Student: The target is a phage tail assembly protein from Megamonas, possibly just one domain of it.

Target sequence: MKVILNKGINVNDNIVTEIDLDFDKLTGKDLIAAEKETRHLGDQTPSVLLSMTYQASIVAKIVGVPVDDILALSATDFKKLIAPTASFLLG

Starting nanobody, numbered sequentially along the chain: QVQLVESGGGLVQAGGTLKLSCAASGSDFPIYEMAWYRQAPGKQRELVASITDDDDIDYADSVKGRFTISKDNAENTLYLRMNSLKPEDTAVYYCKAIYNRGLARLAYWGQGTQVTVSS

Tutor: All the structures and binding effects we discuss come from computation, and none is measured in a laboratory.

Student: What does the swap L106->Y do in the binder's CDR3 loop?

Tutor: It is predicted to impair binding. Neither version settles into a reliable position on the target, so contacts cannot explain why. The starting design remains our baseline, the best so far.

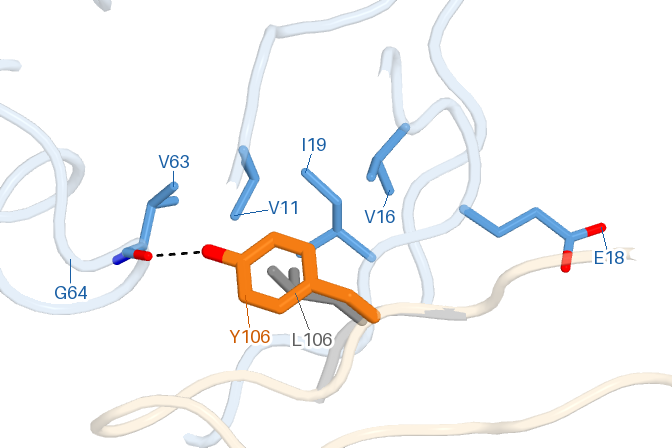
L106->Y near target V11, V16 and I19, with the old side chain gray, the new one orange and target residues blue. These views use one predicted model apiece and draw its polar contacts as dashes; the text counts only contacts that most of the models share.

Student: And A107->V next door?

Tutor: That design is predicted to bind more weakly. Valine adds a branch close to the backbone, but the placement stays uncertain, so the cause is unclear.

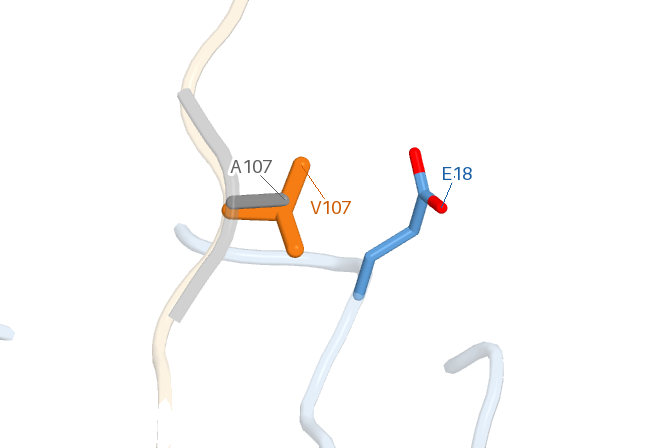
A107->V beside target E18.

Student: What about F29->Y, in CDR1?

Tutor: This is predicted to improve binding greatly, and it becomes the baseline. The nanobody now has a credible position on the target. Yet Y29, with its added hydroxyl, makes no consistent contact there, so any influence is presumably indirect.

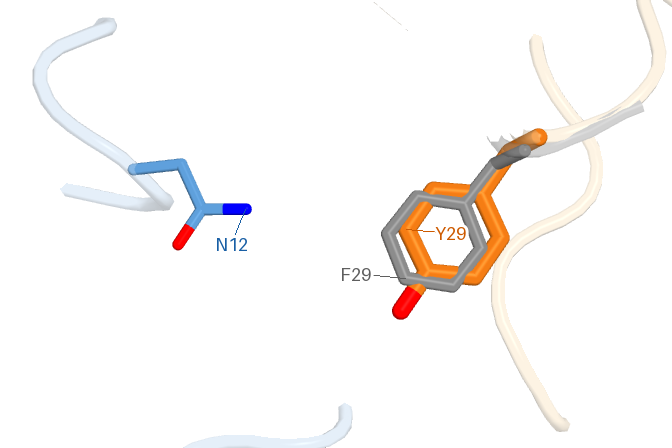
F29->Y with target N12.

Student: Back in CDR3, how does L103->F fare?

Tutor: It is predicted to bind more tightly, so we keep it alongside Y29. The leucine forms backbone-to-backbone hydrogen bonds with target D22 and I62 and rests against K25, L26 and I62. Phenylalanine preserves all that and also reaches K61. Lysine has a long hydrocarbon stem, so this patch is greasier than its charges suggest, and a broad ring probably covers it better.

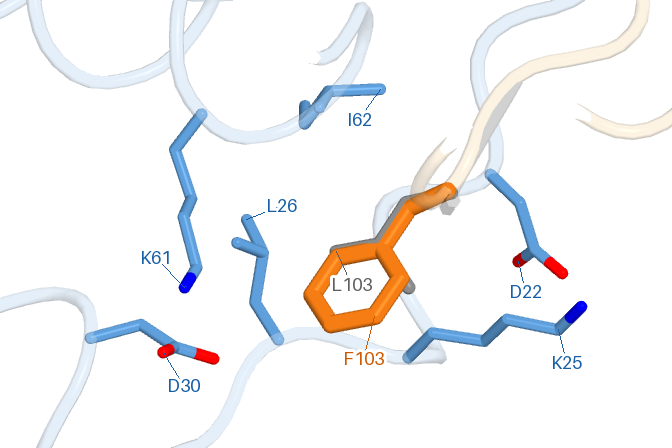
L103->F among target D22, K25, L26, K61 and I62.

Student: Suppose the step is F103->A.

Tutor: Weaker binding is predicted. The backbone bonds survive, but alanine touches only target I62, giving up K25, L26 and K61. Binder R105 also ends up near the similarly charged K25. The lost nonpolar coverage is the likeliest cause.

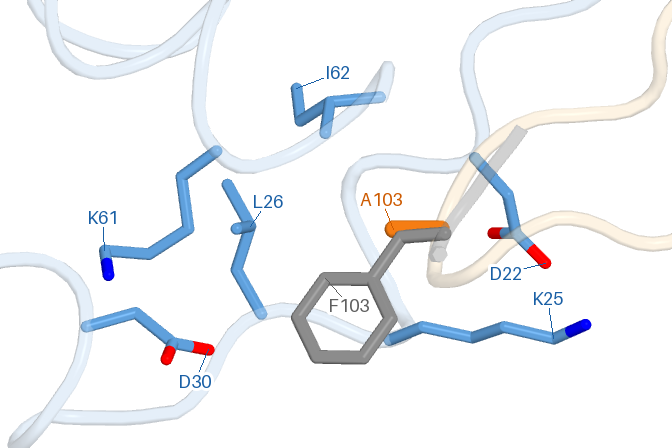
F103->A with target K25, L26, K61 and I62.

Student: And F103->N?

Tutor: That is predicted to impair binding severely, and the complex no longer has a dependable arrangement. A small polar amide is probably a poor partner for target L26 and I62, where the ring sat.

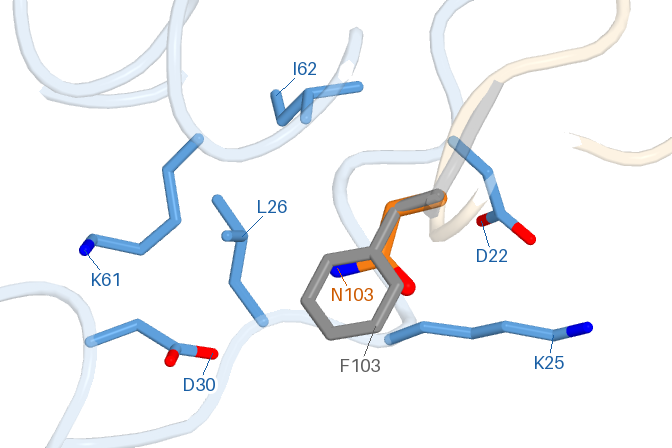
F103->N near target D22, L26 and I62.

Student: What happens with R101->G in the same loop?

Tutor: The design is predicted to bind more weakly. Arginine lies against target V11 and hydrogen-bonds to the backbone of V63 and G64, whereas glycine makes no lasting contact. Binder G102 gains a backbone bond to K25, but F103 and A104 lose theirs to I62, and W109 loses its bond to E18. The added flexibility may unsettle the loop.

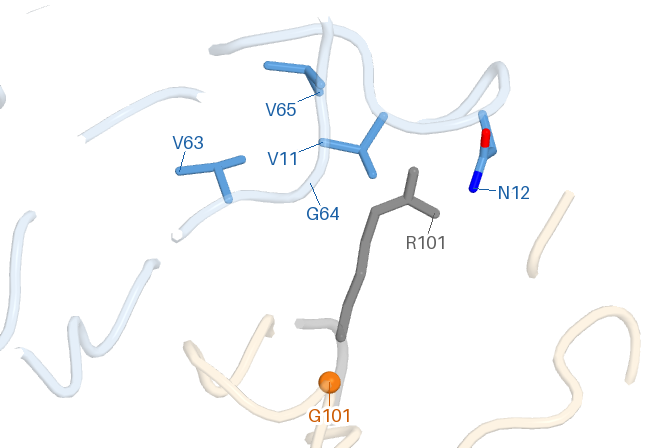
R101->G with target V11, V63 and G64.

Student: How does R101->H compare?

Tutor: Predicted binding is about level with the baseline, which keeps R101. Histidine only grazes target V63. As with glycine, the bond to K25 appears and those backbone bonds to I62 go, though the W109 bond stays. So arginine's contacts seem dispensable, and having a side chain here may matter more.

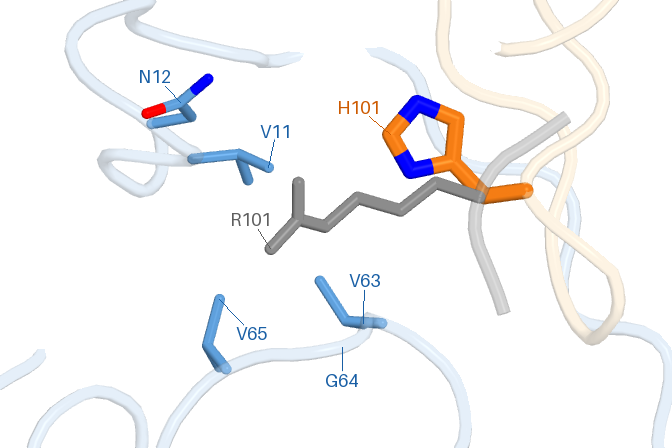
R101->H with target V11, V63 and G64.

Student: What about A104->L?

Tutor: It is predicted to impair binding sharply. Alanine tucks its methyl against target I62 and V63 while its backbone bonds to I62. With leucine, the binder has no trustworthy placement, which suggests there is too little room.

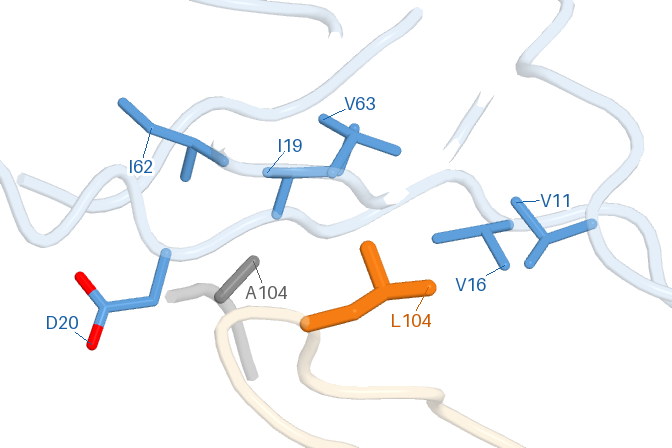
A104->L near target I19, I62 and V63.

Student: Further along CDR3, what does Y108->N do?

Tutor: Much weaker binding is predicted. Tyrosine lies across target N14 and V16, which asparagine hardly reaches. At the binder's N-terminus, Q1 loses its hydrogen bond to the D13 backbone and V2 loses its bond to N14. New contacts of Q1 with N12 and R101 with G64 evidently fail to compensate. The ring may both cover this strand and support the neighboring bonds.

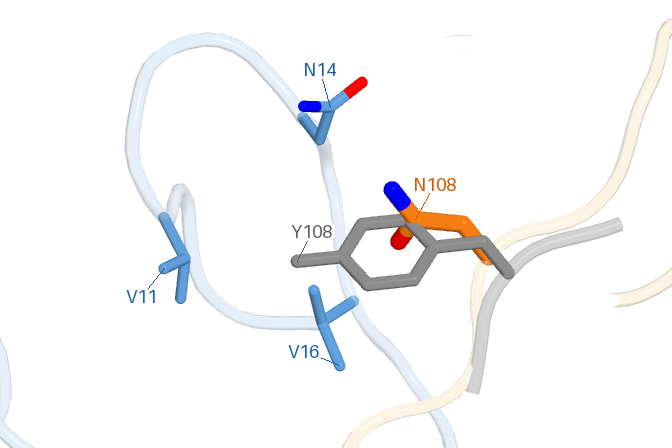
Y108->N with target V11, N14 and V16.

Student: And G102->L?

Tutor: It is predicted to leave binding essentially unchanged, so glycine stays. Glycine just brushes target I62, and leucine just brushes K25. Binder R101 loses its hold on V11, V63 and G64, again suggesting that those contacts are optional.

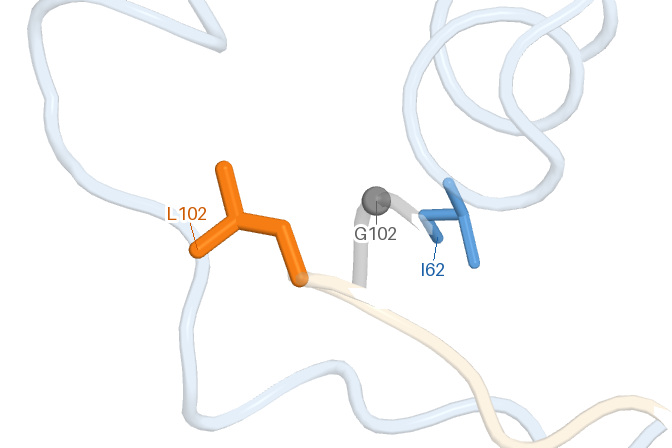
G102->L beside target I62.

Student: What if we take F103->P?

Tutor: That design is predicted to bind far more weakly. Proline keeps the backbone bond to target D22 and still touches I62, but loses the bond to I62 and the contacts with K25, L26 and K61. Binder A104 also loses its I62 bond, and R101 lets go of V11 and G64. Proline has no backbone NH and restricts the chain's shape, which probably compounds the loss of the aromatic ring.

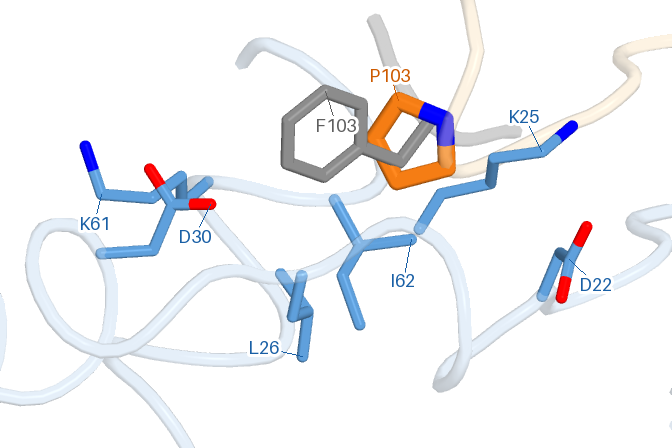
F103->P with target D22, K25, L26 and I62.

Student: How about A104->S?

Tutor: This is predicted to impair binding heavily. Serine still touches target I62 and hydrogen-bonds to its backbone, but alanine's backbone-to-backbone bond and V63 contact are gone. Binder F103 loses its I62 bond too, and R101 loses V11 and V63. Serine is small, so polarity is the likely problem: its hydroxyl may compete with the backbone pairing in a nonpolar spot.

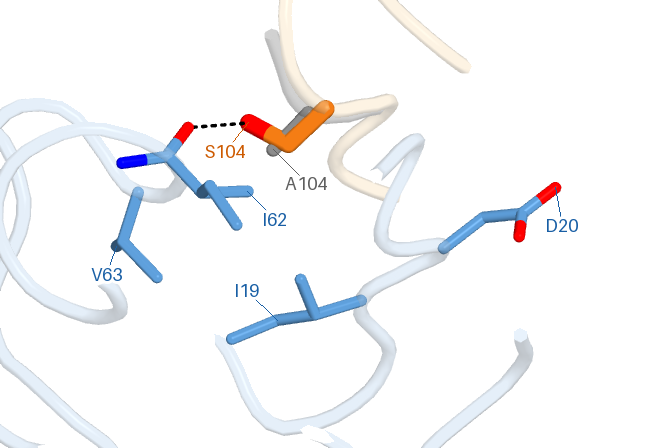
A104->S with target I62 and V63.

Student: What does F103->Y give?

Tutor: It is predicted to improve binding, and Y103 joins Y29 in the baseline. Tyrosine retains the backbone bonds to target D22 and I62 and the contacts with K25, L26, K61 and I62. It also touches D30 and hydrogen-bonds to it. The ring appears to suit the greasy patch while the hydroxyl meets an acidic partner at its edge.

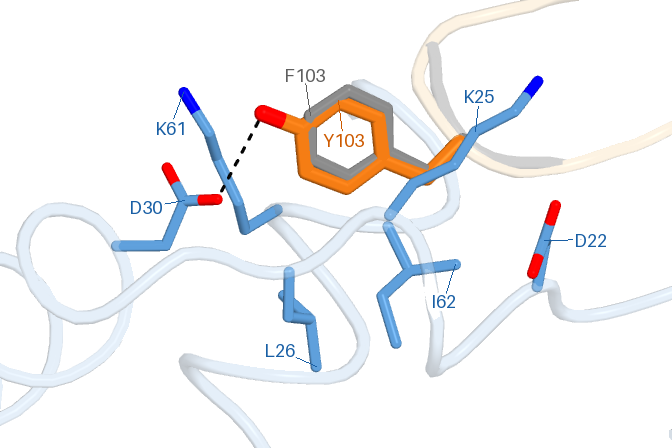
F103->Y among target K25, L26, D30, K61 and I62.

Student: And its neighbor, with R105->K?

Tutor: No real change in binding is predicted, and R105 stays. Both residues bond to target D20 backbone to backbone, which may be why the side chains are interchangeable. Lysine comes near the positive K25 without an evident penalty.

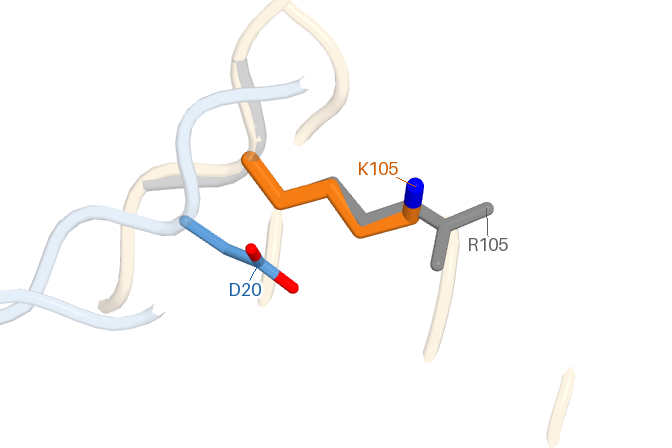
R105->K beside target D20.

Student: What about G102->Y?

Tutor: Binding is predicted to stay about the same, so we retain glycine. Where glycine skims target I62, tyrosine leans on K25 and bonds to it through its own backbone. Meanwhile binder R101 loses V11 and G64, and Y103 loses its bond to I62. The gains and losses may cancel.

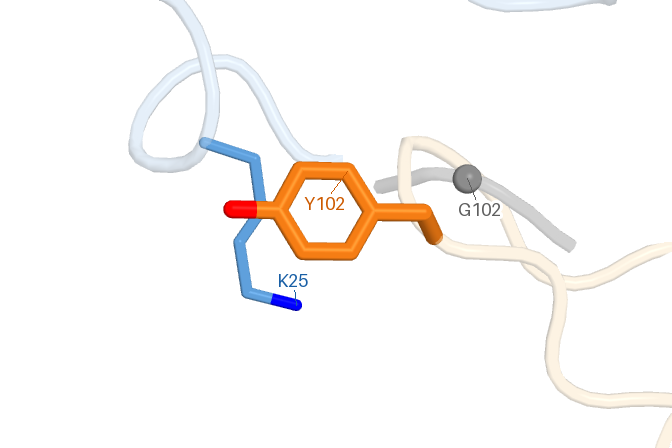
G102->Y beside target K25, with the old binder overlaid on the new pose.

Student: How does A104->I fare?

Tutor: It is predicted to bind much more weakly. Alanine's snug fit against target I62 and V63 gives way to an uncertain placement, as with leucine. Being hydrophobic is apparently not enough, and the side chain must also be small.

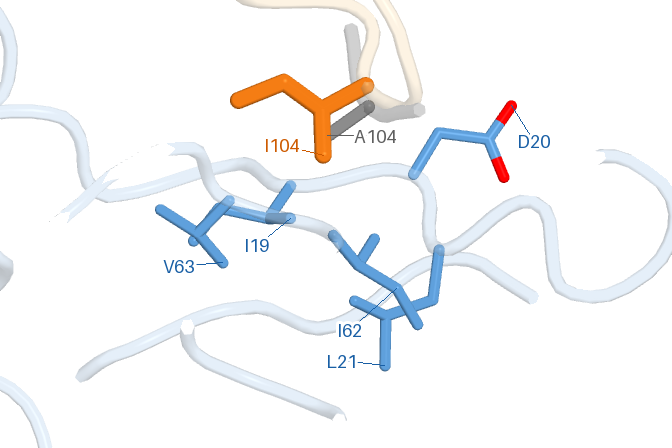
A104->I near target I19, L21, I62 and V63.

Student: And Y103->W?

Tutor: That swap is predicted to impair binding. Tryptophan keeps the backbone bonds and touches the same target residues, but the hydrogen bond to D30 disappears. This supports a role for tyrosine's hydroxyl, though the bulkier ring may also fit less well.

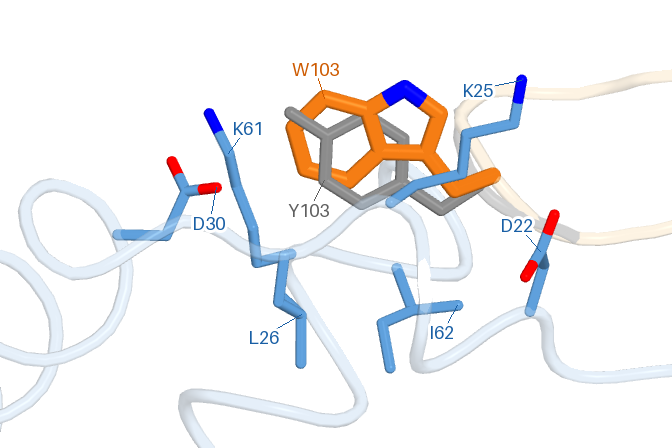
Y103->W among target K25, L26, D30, K61 and I62.

Student: Which design comes out best overall?

Tutor: The one carrying F29->Y and L103->Y, the latter reached by way of phenylalanine. It is predicted to bind far more tightly than the start, with a confidently modelled interface.

Final sequence: QVQLVESGGGLVQAGGTLKLSCAASGSDYPIYEMAWYRQAPGKQRELVASITDDDDIDYADSVKGRFTISKDNAENTLYLRMNSLKPEDTAVYYCKAIYNRGYARLAYWGQGTQVTVSS

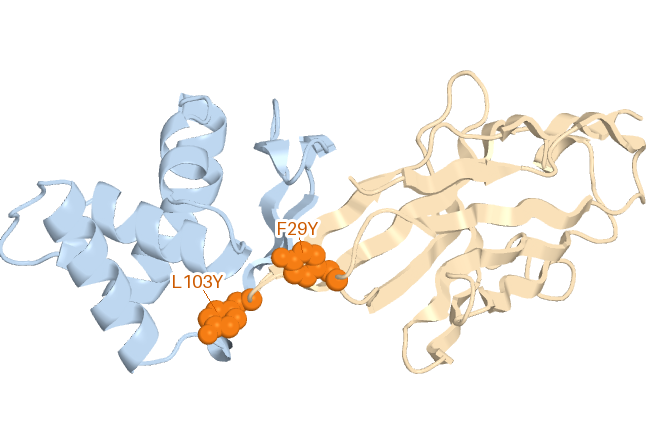
The final complex, with the target pale blue, the binder pale orange and the changed side chains at 29 and 103 as orange spheres.

Student: So what does this target want from a binder?

Tutor: The predictions favor a CDR3 that runs along the target's strand, with binder Y103, R105 and A107 pairing backbone to backbone with D22, D20 and E18, and Y103 and A104 also bonding to I62. Position 103 does best with tyrosine, covering the patch around L26 and I62 while reaching D30. Position 104 favors tiny, nonpolar alanine, and 108 favors its aromatic ring over N14 and V16. Tyrosine is also preferred at 29, for reasons the contacts leave open.

In the final model, binder L106 rests against target V11, V16 and I19, K96 forms a salt bridge with E18, W109 hydrogen-bonds to E18, and Q1 and V2 hold D13 and N14. There is some freedom at 101, 102 and 105.

The predictions argue against bulk or a hydroxyl at 104, against alanine, asparagine, proline or tryptophan at 103, and against asparagine at 108 or glycine at 101. Tyrosine at 106 and valine at 107 also look unfavorable, though that evidence comes only from the uncertainly placed starting design.